Client: The target is a STAS domain-containing protein from Actinomycetes, and the binder is a 64-residue minibinder.
Target sequence: MPGRAGIPPQPCARLRESAVMTAPHSARLPALPSPDPAGMLRLRVRHPAPGTAVVEVSGEVDLATAPRLAEVVEARLRSTVSLVIVDLRRTTFLGVAGLRVLIRLKLLAAGADTDFYVDPGAAPAIRRLFSLFPLDCVRSGAAEGLTEIPLPRPAEQA
Starting binder: NSNRELERLYREFQVKLDKAKSDEEAKRAFKEFIRKARSLDDVDDEDIEFIEKLYRWFVSSFGQ

The two are predicted to dock like this:
């Protein structure tokens, strides 16, 4: 069920809904105000190919939500995958806090010998941010289909 | 809380960066953000330091 305090904007607790139905019902918890800043970010991890993790990012990556993105991607960098892609195609806002996280994740991936790419999607503001602060891991199309993944590790030559 | 105020400043800053038509406009946006963020009570030094590093990166990359 909606479960989530009945708030329609669907924070949905999707950030890491573990299939637990913490539905507050019947005995209804106290009337809850409805702000849900966590509902502005949704993360979904896909494994489209062996050794590959794609972290799909929907919504907004800002100061409040960027730590959650970092946590999810770091967990993948600590696993046995050899390629991690951060997919920003459904991201509606990427702020400076998000850029900071991506810079750190690029460094962590290099230390883990894991290929790391960011698909910036098509949103003009996000592409503008990367034009102002170019990162060599940003690659248009990196998250499209399985055919967009097989590239040599570019940082390997560094 | 303090994150909400800093978040508002980041968003204002991001909008100004997105709309900037010149390096000078972008520099002003950086300086204004840094000034405002430093006036907040609970801003982490790491956040301020990161923005300052971005400013140095921006200036060094565009030759301004």
């Amino acid at each position: 069920m909606p479960g989530r305090a009945g708030i329609p904007p669907q924070p949905c607790a999707r950030l890491r809904e573990s299939a637990v139905m913490t539905a507050p019902h019947s005995a209804r918890l106290p009337a809850l105000p409805s702000p849900d800043p966590a509902g502005m970010l949704r993360l979904r991890v896909r494994h489209p190919a062996p050794g590959t993790a794609v972290v799909e990012v929907s919504g907004e990556v800002d100061l409040a939500t960027a730590p959650r993105l970092a946590e999810v991607v770091e967990a993948r960098l600590r696993s046995t995958v050899s390629l991690v892609i951060v997919d920003l195609r459904r991201t509606t806002f990427l702020g400076v806090a998000g850029l900071r996280v991506l810079i750190r994740l690029k460094l962590l991936a290099a230390g883990a010998d894991t290929d790391f790419y960011v698909d910036p999607g098509a949103a003009p503001a996000i592409r503008r941010l990367f034009s102002l602060f170019p990162l060599d891991c940003v690659r248009s199309g990196a998250a499209e289909g399985l055919t967009e993944i097989p590239l040599p590790r570019p940082a390997e030559q560094a | 809380n303090s994150n909400r105020e800093l978040e508002r400043l980041y968003r204002e800053f991001q909008v100004k960066l997105d709309k900037a038509k010149s390096d000078e406009e972008a520099k002003r946006a950086f300086k204004e953000f840094i000034r405002k963020a430093r006036s907040l009570d609970d801003v982490d030094d790491e956040d301020i330091e990161f923005i300052e590093k971005l400013y140095r990166w921006f200036v060094s990359s565009f030759g301004q």
What is this target, and where does the binder sit?

Consultant: STAS domains are best known from bacterial anti-sigma factor antagonists; this sequence may be one domain of a longer protein. The site has an acidic loop edge (E60, D62) beside L63, a loop at F93 to G95, a helix carrying V96, L99, R100 and I103, and a second helix from P124 to L132 that runs into F133, P134 and L135. In the starting binder, helix 1 faces the acidic edge and the F93 loop, while helix 3 covers V96, R100, I103 and F133 to L135. Structures and binding outcomes alike are computed from predictions; nothing here is measured.

Client: Start with the D47F and F50E double mutant. Binder D47, on helix 3, forms a salt bridge with the target's R100, and F50, one turn on, rests against V96, R100 and I103.

Consultant: It is much less likely to bind, by the model, so the start remains the best design so far. No reliable pose emerges, so the new contacts can't be read. One likely reason is that E50 brings a charge to the nonpolar V96 and I103, but the two mutations aren't separated.

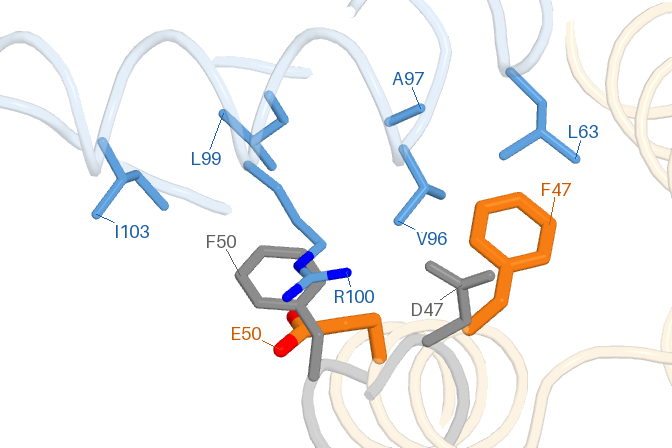
Binder mutations D47F and F50E near the target's V96, R100 and I103, with old side chains gray, new ones orange and target residues blue. Dashes in these pictures mark polar contacts in a single prediction; only those that persist from model to model count as bonds in the text.

Client: What about R11F with A20E? R11, on helix 1, pairs with the target's E60 and D62 and lies along F93. A20, in a loop, gives a backbone hydrogen bond to R128.

Consultant: The calculation strongly disfavors this mutant, and the start is kept. The modelled pose is again unreliable. Phenylalanine can't replace a positive charge facing two acids, which probably hurts, though A20E may contribute.

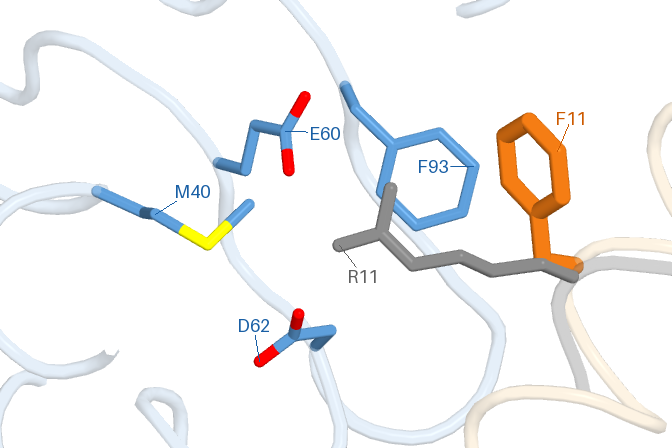
Binder mutation R11F, laid onto the earlier design's pose, near the target's E60, D62 and F93.

Client: Now E7I with I51V. E7, on helix 1, sits against the target's D62, acid beside acid; I51, on helix 3, has no lasting contact.

Consultant: This mutant is predicted to destabilize the complex badly, so it isn't carried forward. I7 trades D62 for L63, and V51 still touches nothing lasting. The pose shifts: L6 and Y10 leave L63, and F13 swaps V96 for L132, while Y10 gains F93 and G95. Removing the acid-acid clash might look helpful, and the contacts don't explain the size of the loss.

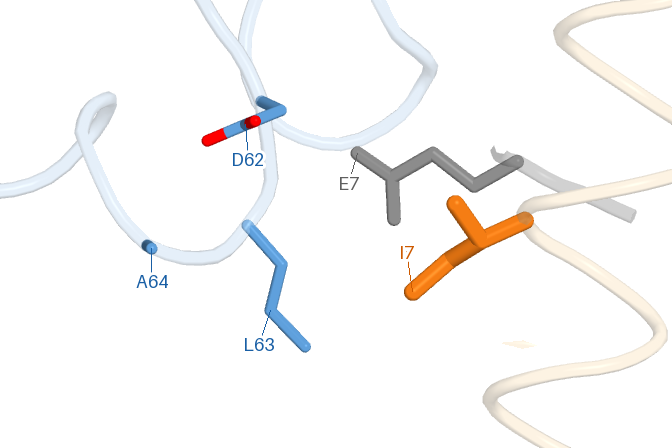
Binder mutation E7I near the target's D62 and L63.

Client: And L6V with R11S? L6 is on helix 1, against the target's L63.

Consultant: Much less likely to bind, by the model; the start stands. No dependable pose is found. Serine is uncharged and can't keep R11's salt bridge with E60 and D62, a plausible cause, but the smaller V6 could also matter.

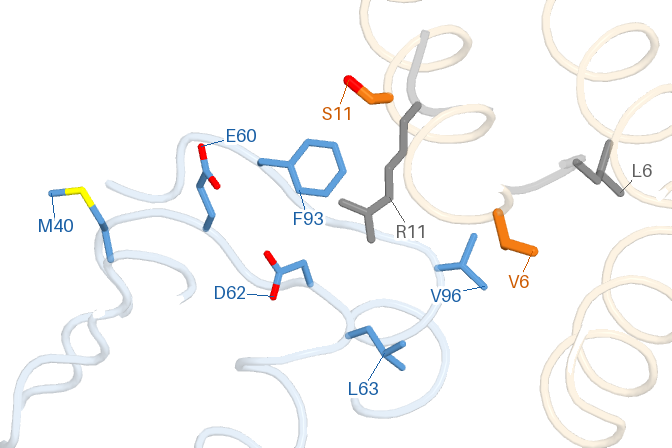
Binder mutations L6V and R11S near the target's E60, D62, L63 and F93.

Client: Next, Y10H with F50L. Y10, on helix 1, touches the target's L63 and V96.

Consultant: The calculation disfavors it by a wide margin, and the start is retained. H10 touches F93, G95 and V96, and its side chain hydrogen-bonds to V96's backbone. L50 keeps V96 and R100 and adds L99, but loses I103. The pose also shifts, costing L6 its contact with L63, and F13 and L54 theirs with V96. Leucine's lack of an aromatic ring may be the weakness, though this pair can't prove it.

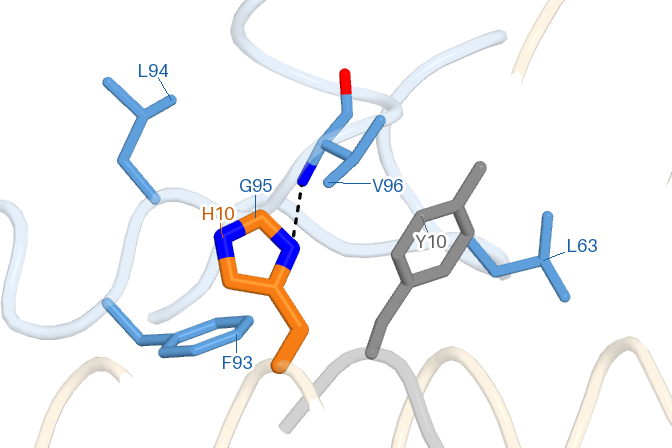
Binder mutation Y10H near the target's L63, F93, G95 and V96.

Client: How does D18N with F30L do? D18, on helix 1, touches the target's A125, and its backbone hydrogen-bonds to R128. F30, on helix 2, lies against F133.

Consultant: It is predicted to destabilize the complex severely, so the start is still the best design so far. The pose is too uncertain to show what replaces those contacts. Losing F30's aromatic surface beside F133 may hurt, but D18N isn't ruled out.

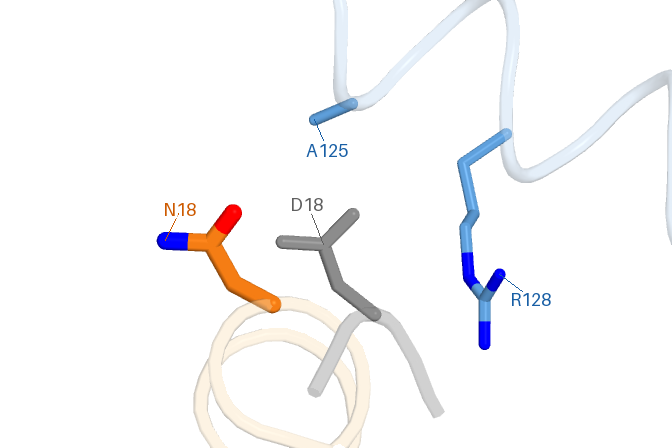
Binder mutation D18N, laid onto the earlier design's pose, near the target's A125 and R128.

Client: Then E46D with D47N, neighbors on helix 3. E46 only grazes the target's R100, while D47 holds the salt bridge to it.

Consultant: This mutant is more likely to bind, by the model, and becomes the best design so far. D46 and N47 both touch R100 only lightly, so the salt bridge is gone. The pose shifts: L6 and Y10 leave L63 and F13 leaves V96, while Y10 gains F93, G95 and a side-chain hydrogen bond to L94's backbone. That new bond may compensate, but this is an inference.

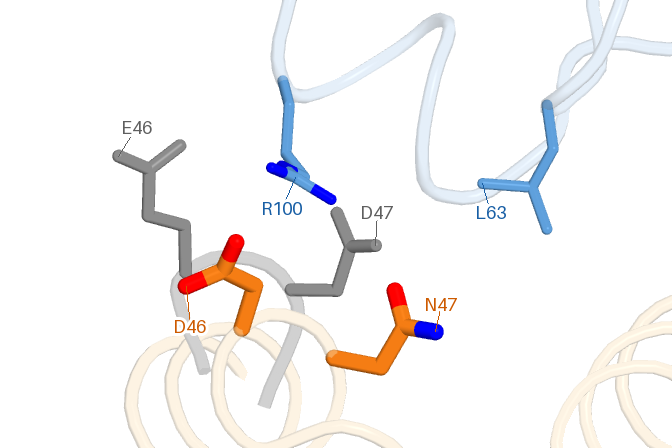
Binder mutations E46D and D47N near the target's L63 and R100.

Client: On that design, try Y10H with Q14M. Q14, also on helix 1, hydrogen-bonds to the backbone of the target's T92 and L94 and touches F93 and A125.

Consultant: The calculation favors this mutant, which is carried forward as the new best. H10 keeps F93 and G95, adds V96, and hydrogen-bonds to V96's backbone instead of L94's. M14 gives up its predecessor's hydrogen bonds but keeps F93 and A125 and reaches I126 and L129; F13 gains L129 too. A nonpolar side chain plausibly suits that greasy patch better, though the gain belongs to the pair.

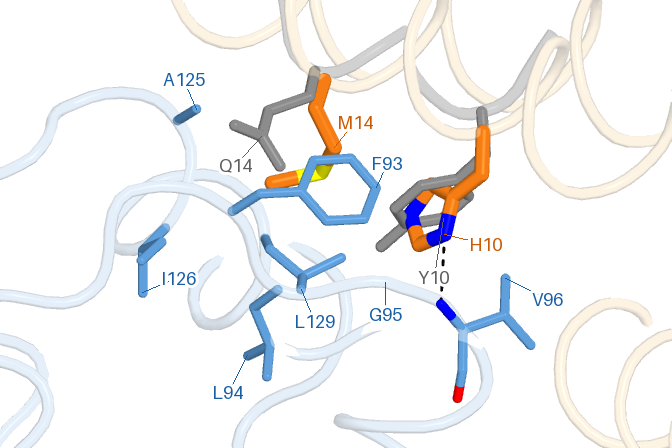
Binder mutations Y10H and Q14M near the target's F93, V96, A125, I126 and L129.

Client: What do H10V and R11F do together?

Consultant: They make binding much less likely, by the model, so H10 and R11 stay. No trustworthy pose results. Valine can't make H10's side-chain hydrogen bond, and phenylalanine can't make R11's salt bridge; either loss could be responsible.

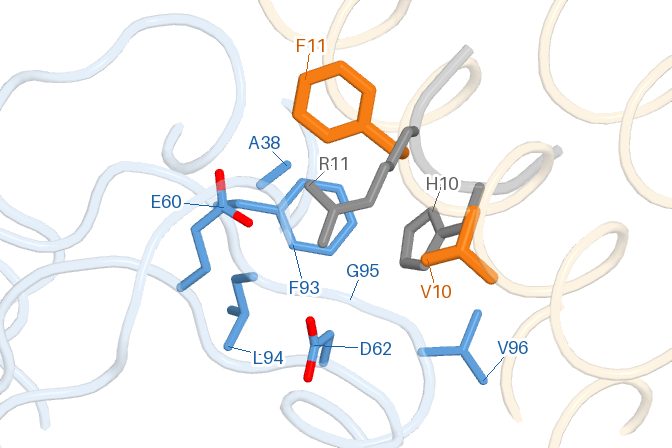
Binder mutations H10V and R11F, laid onto the earlier design's pose, near the target's E60, D62, F93 and V96.

Client: And R4E with A26L? R4, on helix 1, has no lasting contact; A26, on helix 2, lightly touches the target's R128 and L132.

Consultant: Strongly disfavored by the calculation, and not kept. E4 remains without contact, while L26 presses on R128. D18's backbone bonds to R128 and D46 forms a salt bridge with R100, but A20 leaves R128, D23 loses its salt bridge there, and F58 leaves F133. The bulkier leucine may disturb the surroundings of R128.

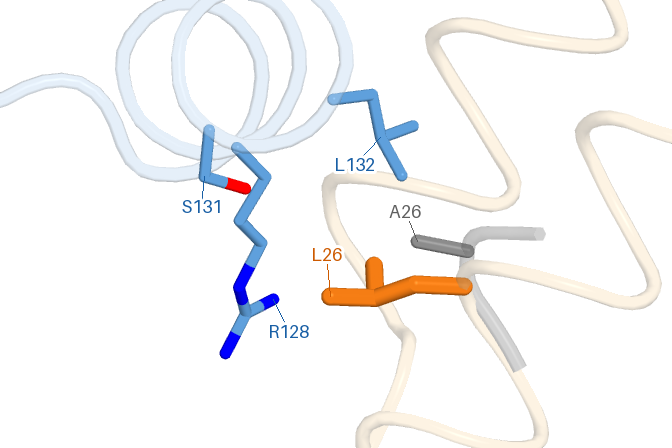
Binder mutation A26L near the target's R128 and L132.

Client: Consider W57I with S61A, both on helix 3. W57 covers the target's F133, P134 and L135; S61 has no lasting contact.

Consultant: This one is predicted to destabilize the complex, though less drastically than many mutants above, and the best design is unchanged. I57 keeps only F133. A61 picks up P134 and F58 gains L132, without making up the difference. Isoleucine is smaller and lacks the aromatic rings, which probably matters.

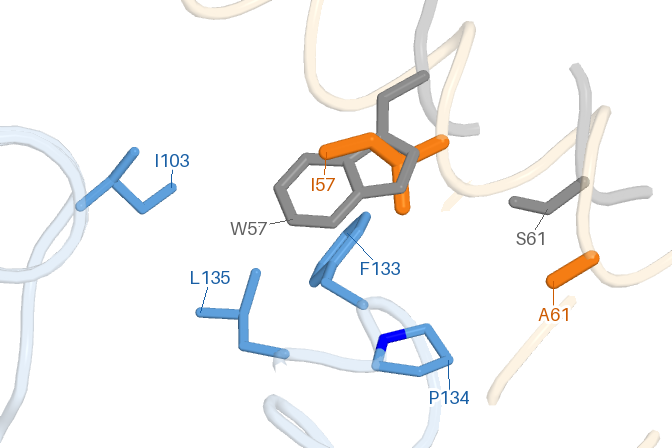
Binder mutations W57I and S61A near the target's F133, P134 and L135.

Client: What about A26L with F50L? F50 now touches the target's V96, L99, R100 and I103.

Consultant: Binding becomes much less likely, by the model, so neither mutation is kept. L50 holds only R100, and L26 leans on R128. As the pose shifts, F13 loses L129, and A20 and D23 lose R128; D46 gains a salt bridge with R100. The smaller L50 probably covers too little nonpolar surface, but A26L clouds the verdict.

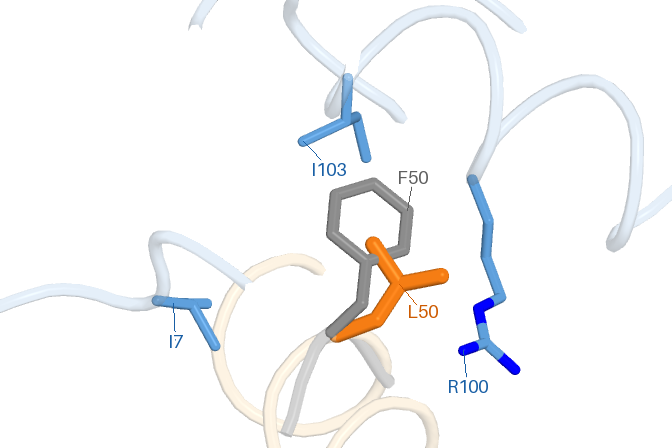
Binder mutation F50L, with the old binder laid onto the new pose, near the target's R100 and I103.

Client: And D18E with W57I? D18 now only brushes the target's P124 and A125.

Consultant: The calculation disfavors it, by a clear but not extreme margin, and the best design stays. E18 lightly touches A125 and R128. I57 again keeps F133 but drops P134 and L135, and F58 loses F133. Reduced aromatic cover is the likelier cause.

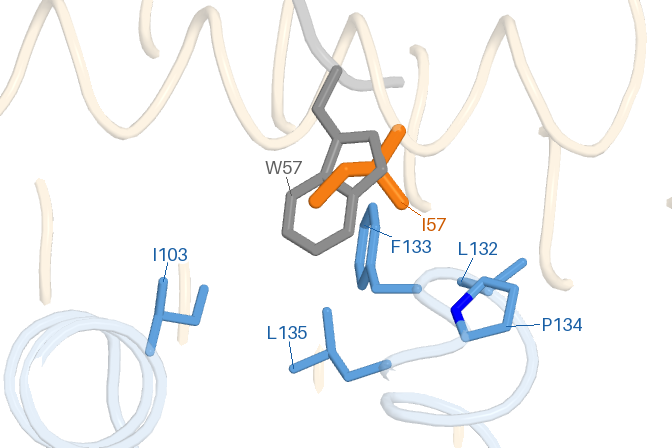
Binder mutation W57I near the target's F133, P134 and L135.

Client: Take I34L with F50L. I34, on helix 2, makes no lasting contact.

Consultant: That mutant is predicted to destabilize the complex heavily, so F50 remains. L34 is as uninvolved as I34. L50 keeps V96 and R100 but loses L99 and I103; W57 trades L135 for L132, and F58 leaves F133. The smaller, non-aromatic L50 is the likelier culprit.

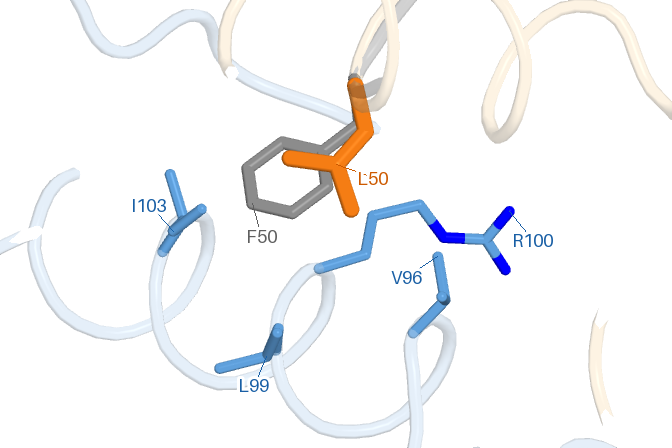
Binder mutation F50L, with the old binder laid onto the new pose, near the target's V96, L99, R100 and I103.

Client: Now F13H with D18Q. F13, on helix 1, sits against the target's L129 and L132.

Consultant: Much less likely to bind, by the model, and set aside. H13 has no lasting contact, while Q18 settles on P124. F30 and W57 gain L132 and D46 pairs with R100, yet D23 loses R128, W57 loses L135 and F58 loses F133. Polar histidine probably suits the two leucines poorly.

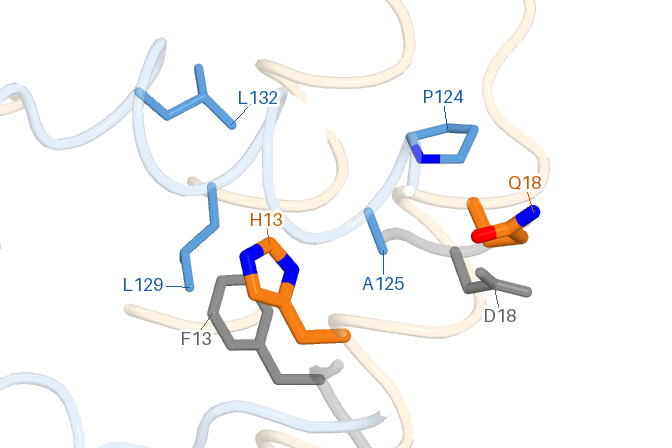
Binder mutations F13H and D18Q near the target's P124, A125, L129 and L132.

Client: And L54I with W57V? L54, on helix 3, touches the target's F133.

Consultant: The calculation strongly disfavors this pair, and the best design so far is unchanged. I54 still touches F133, but V57 has no lasting contact. Valine is probably too small to replace tryptophan here.

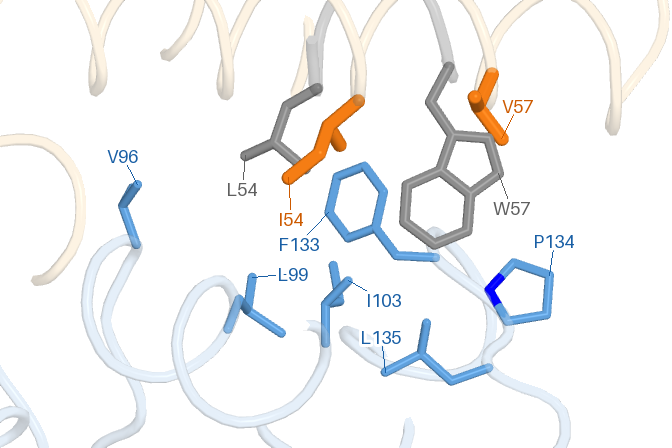
Binder mutations L54I and W57V near the target's F133, P134 and L135.

Client: So which design comes out on top?

Consultant: The one carrying Y10H, Q14M, E46D and D47N. The model rates it far more likely to bind than the start, with a confident predicted interface, but whether it really binds is unknown.
Final binder: NSNRELERLHREFMVKLDKAKSDEEAKRAFKEFIRKARSLDDVDDDNIEFIEKLYRWFVSSFGQ

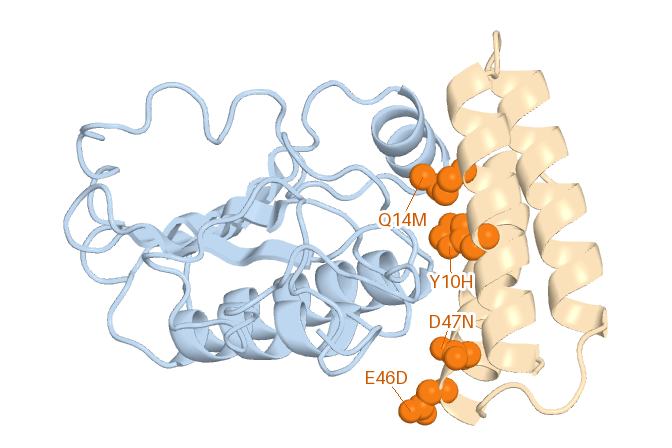
The whole final complex, target pale blue and binder pale orange, with the side chains that differ from the start as orange spheres.

Client: What does this target want from a binder?

Consultant: The predictions favor a positive charge at binder position 11, facing the target's E60 and D62: R11F and R11S both fail, though always alongside another mutation. Position 10 favors a side chain that can hydrogen-bond to the backbone around L94 to V96, and histidine does well there beside M14. Positions 13 and 14 favor nonpolar side chains against A125, I126, L129 and L132.

On helix 3, keep large aromatics. F50 covers V96, L99, R100 and I103, and every mutant with leucine or glutamate there fares far worse. W57 covers F133, P134 and L135, and isoleucine or valine gives up much of that. F30 also seems worth keeping against F133.

Near R100, the salt bridge from position 47 looks dispensable, since E46D with D47N is favored without it. Avoid leucine at position 26, which fares badly in both pairings, and treat E7I with caution, even though its failure isn't explained. Most of these mutations were made in pairs, so the lessons for single positions remain tentative.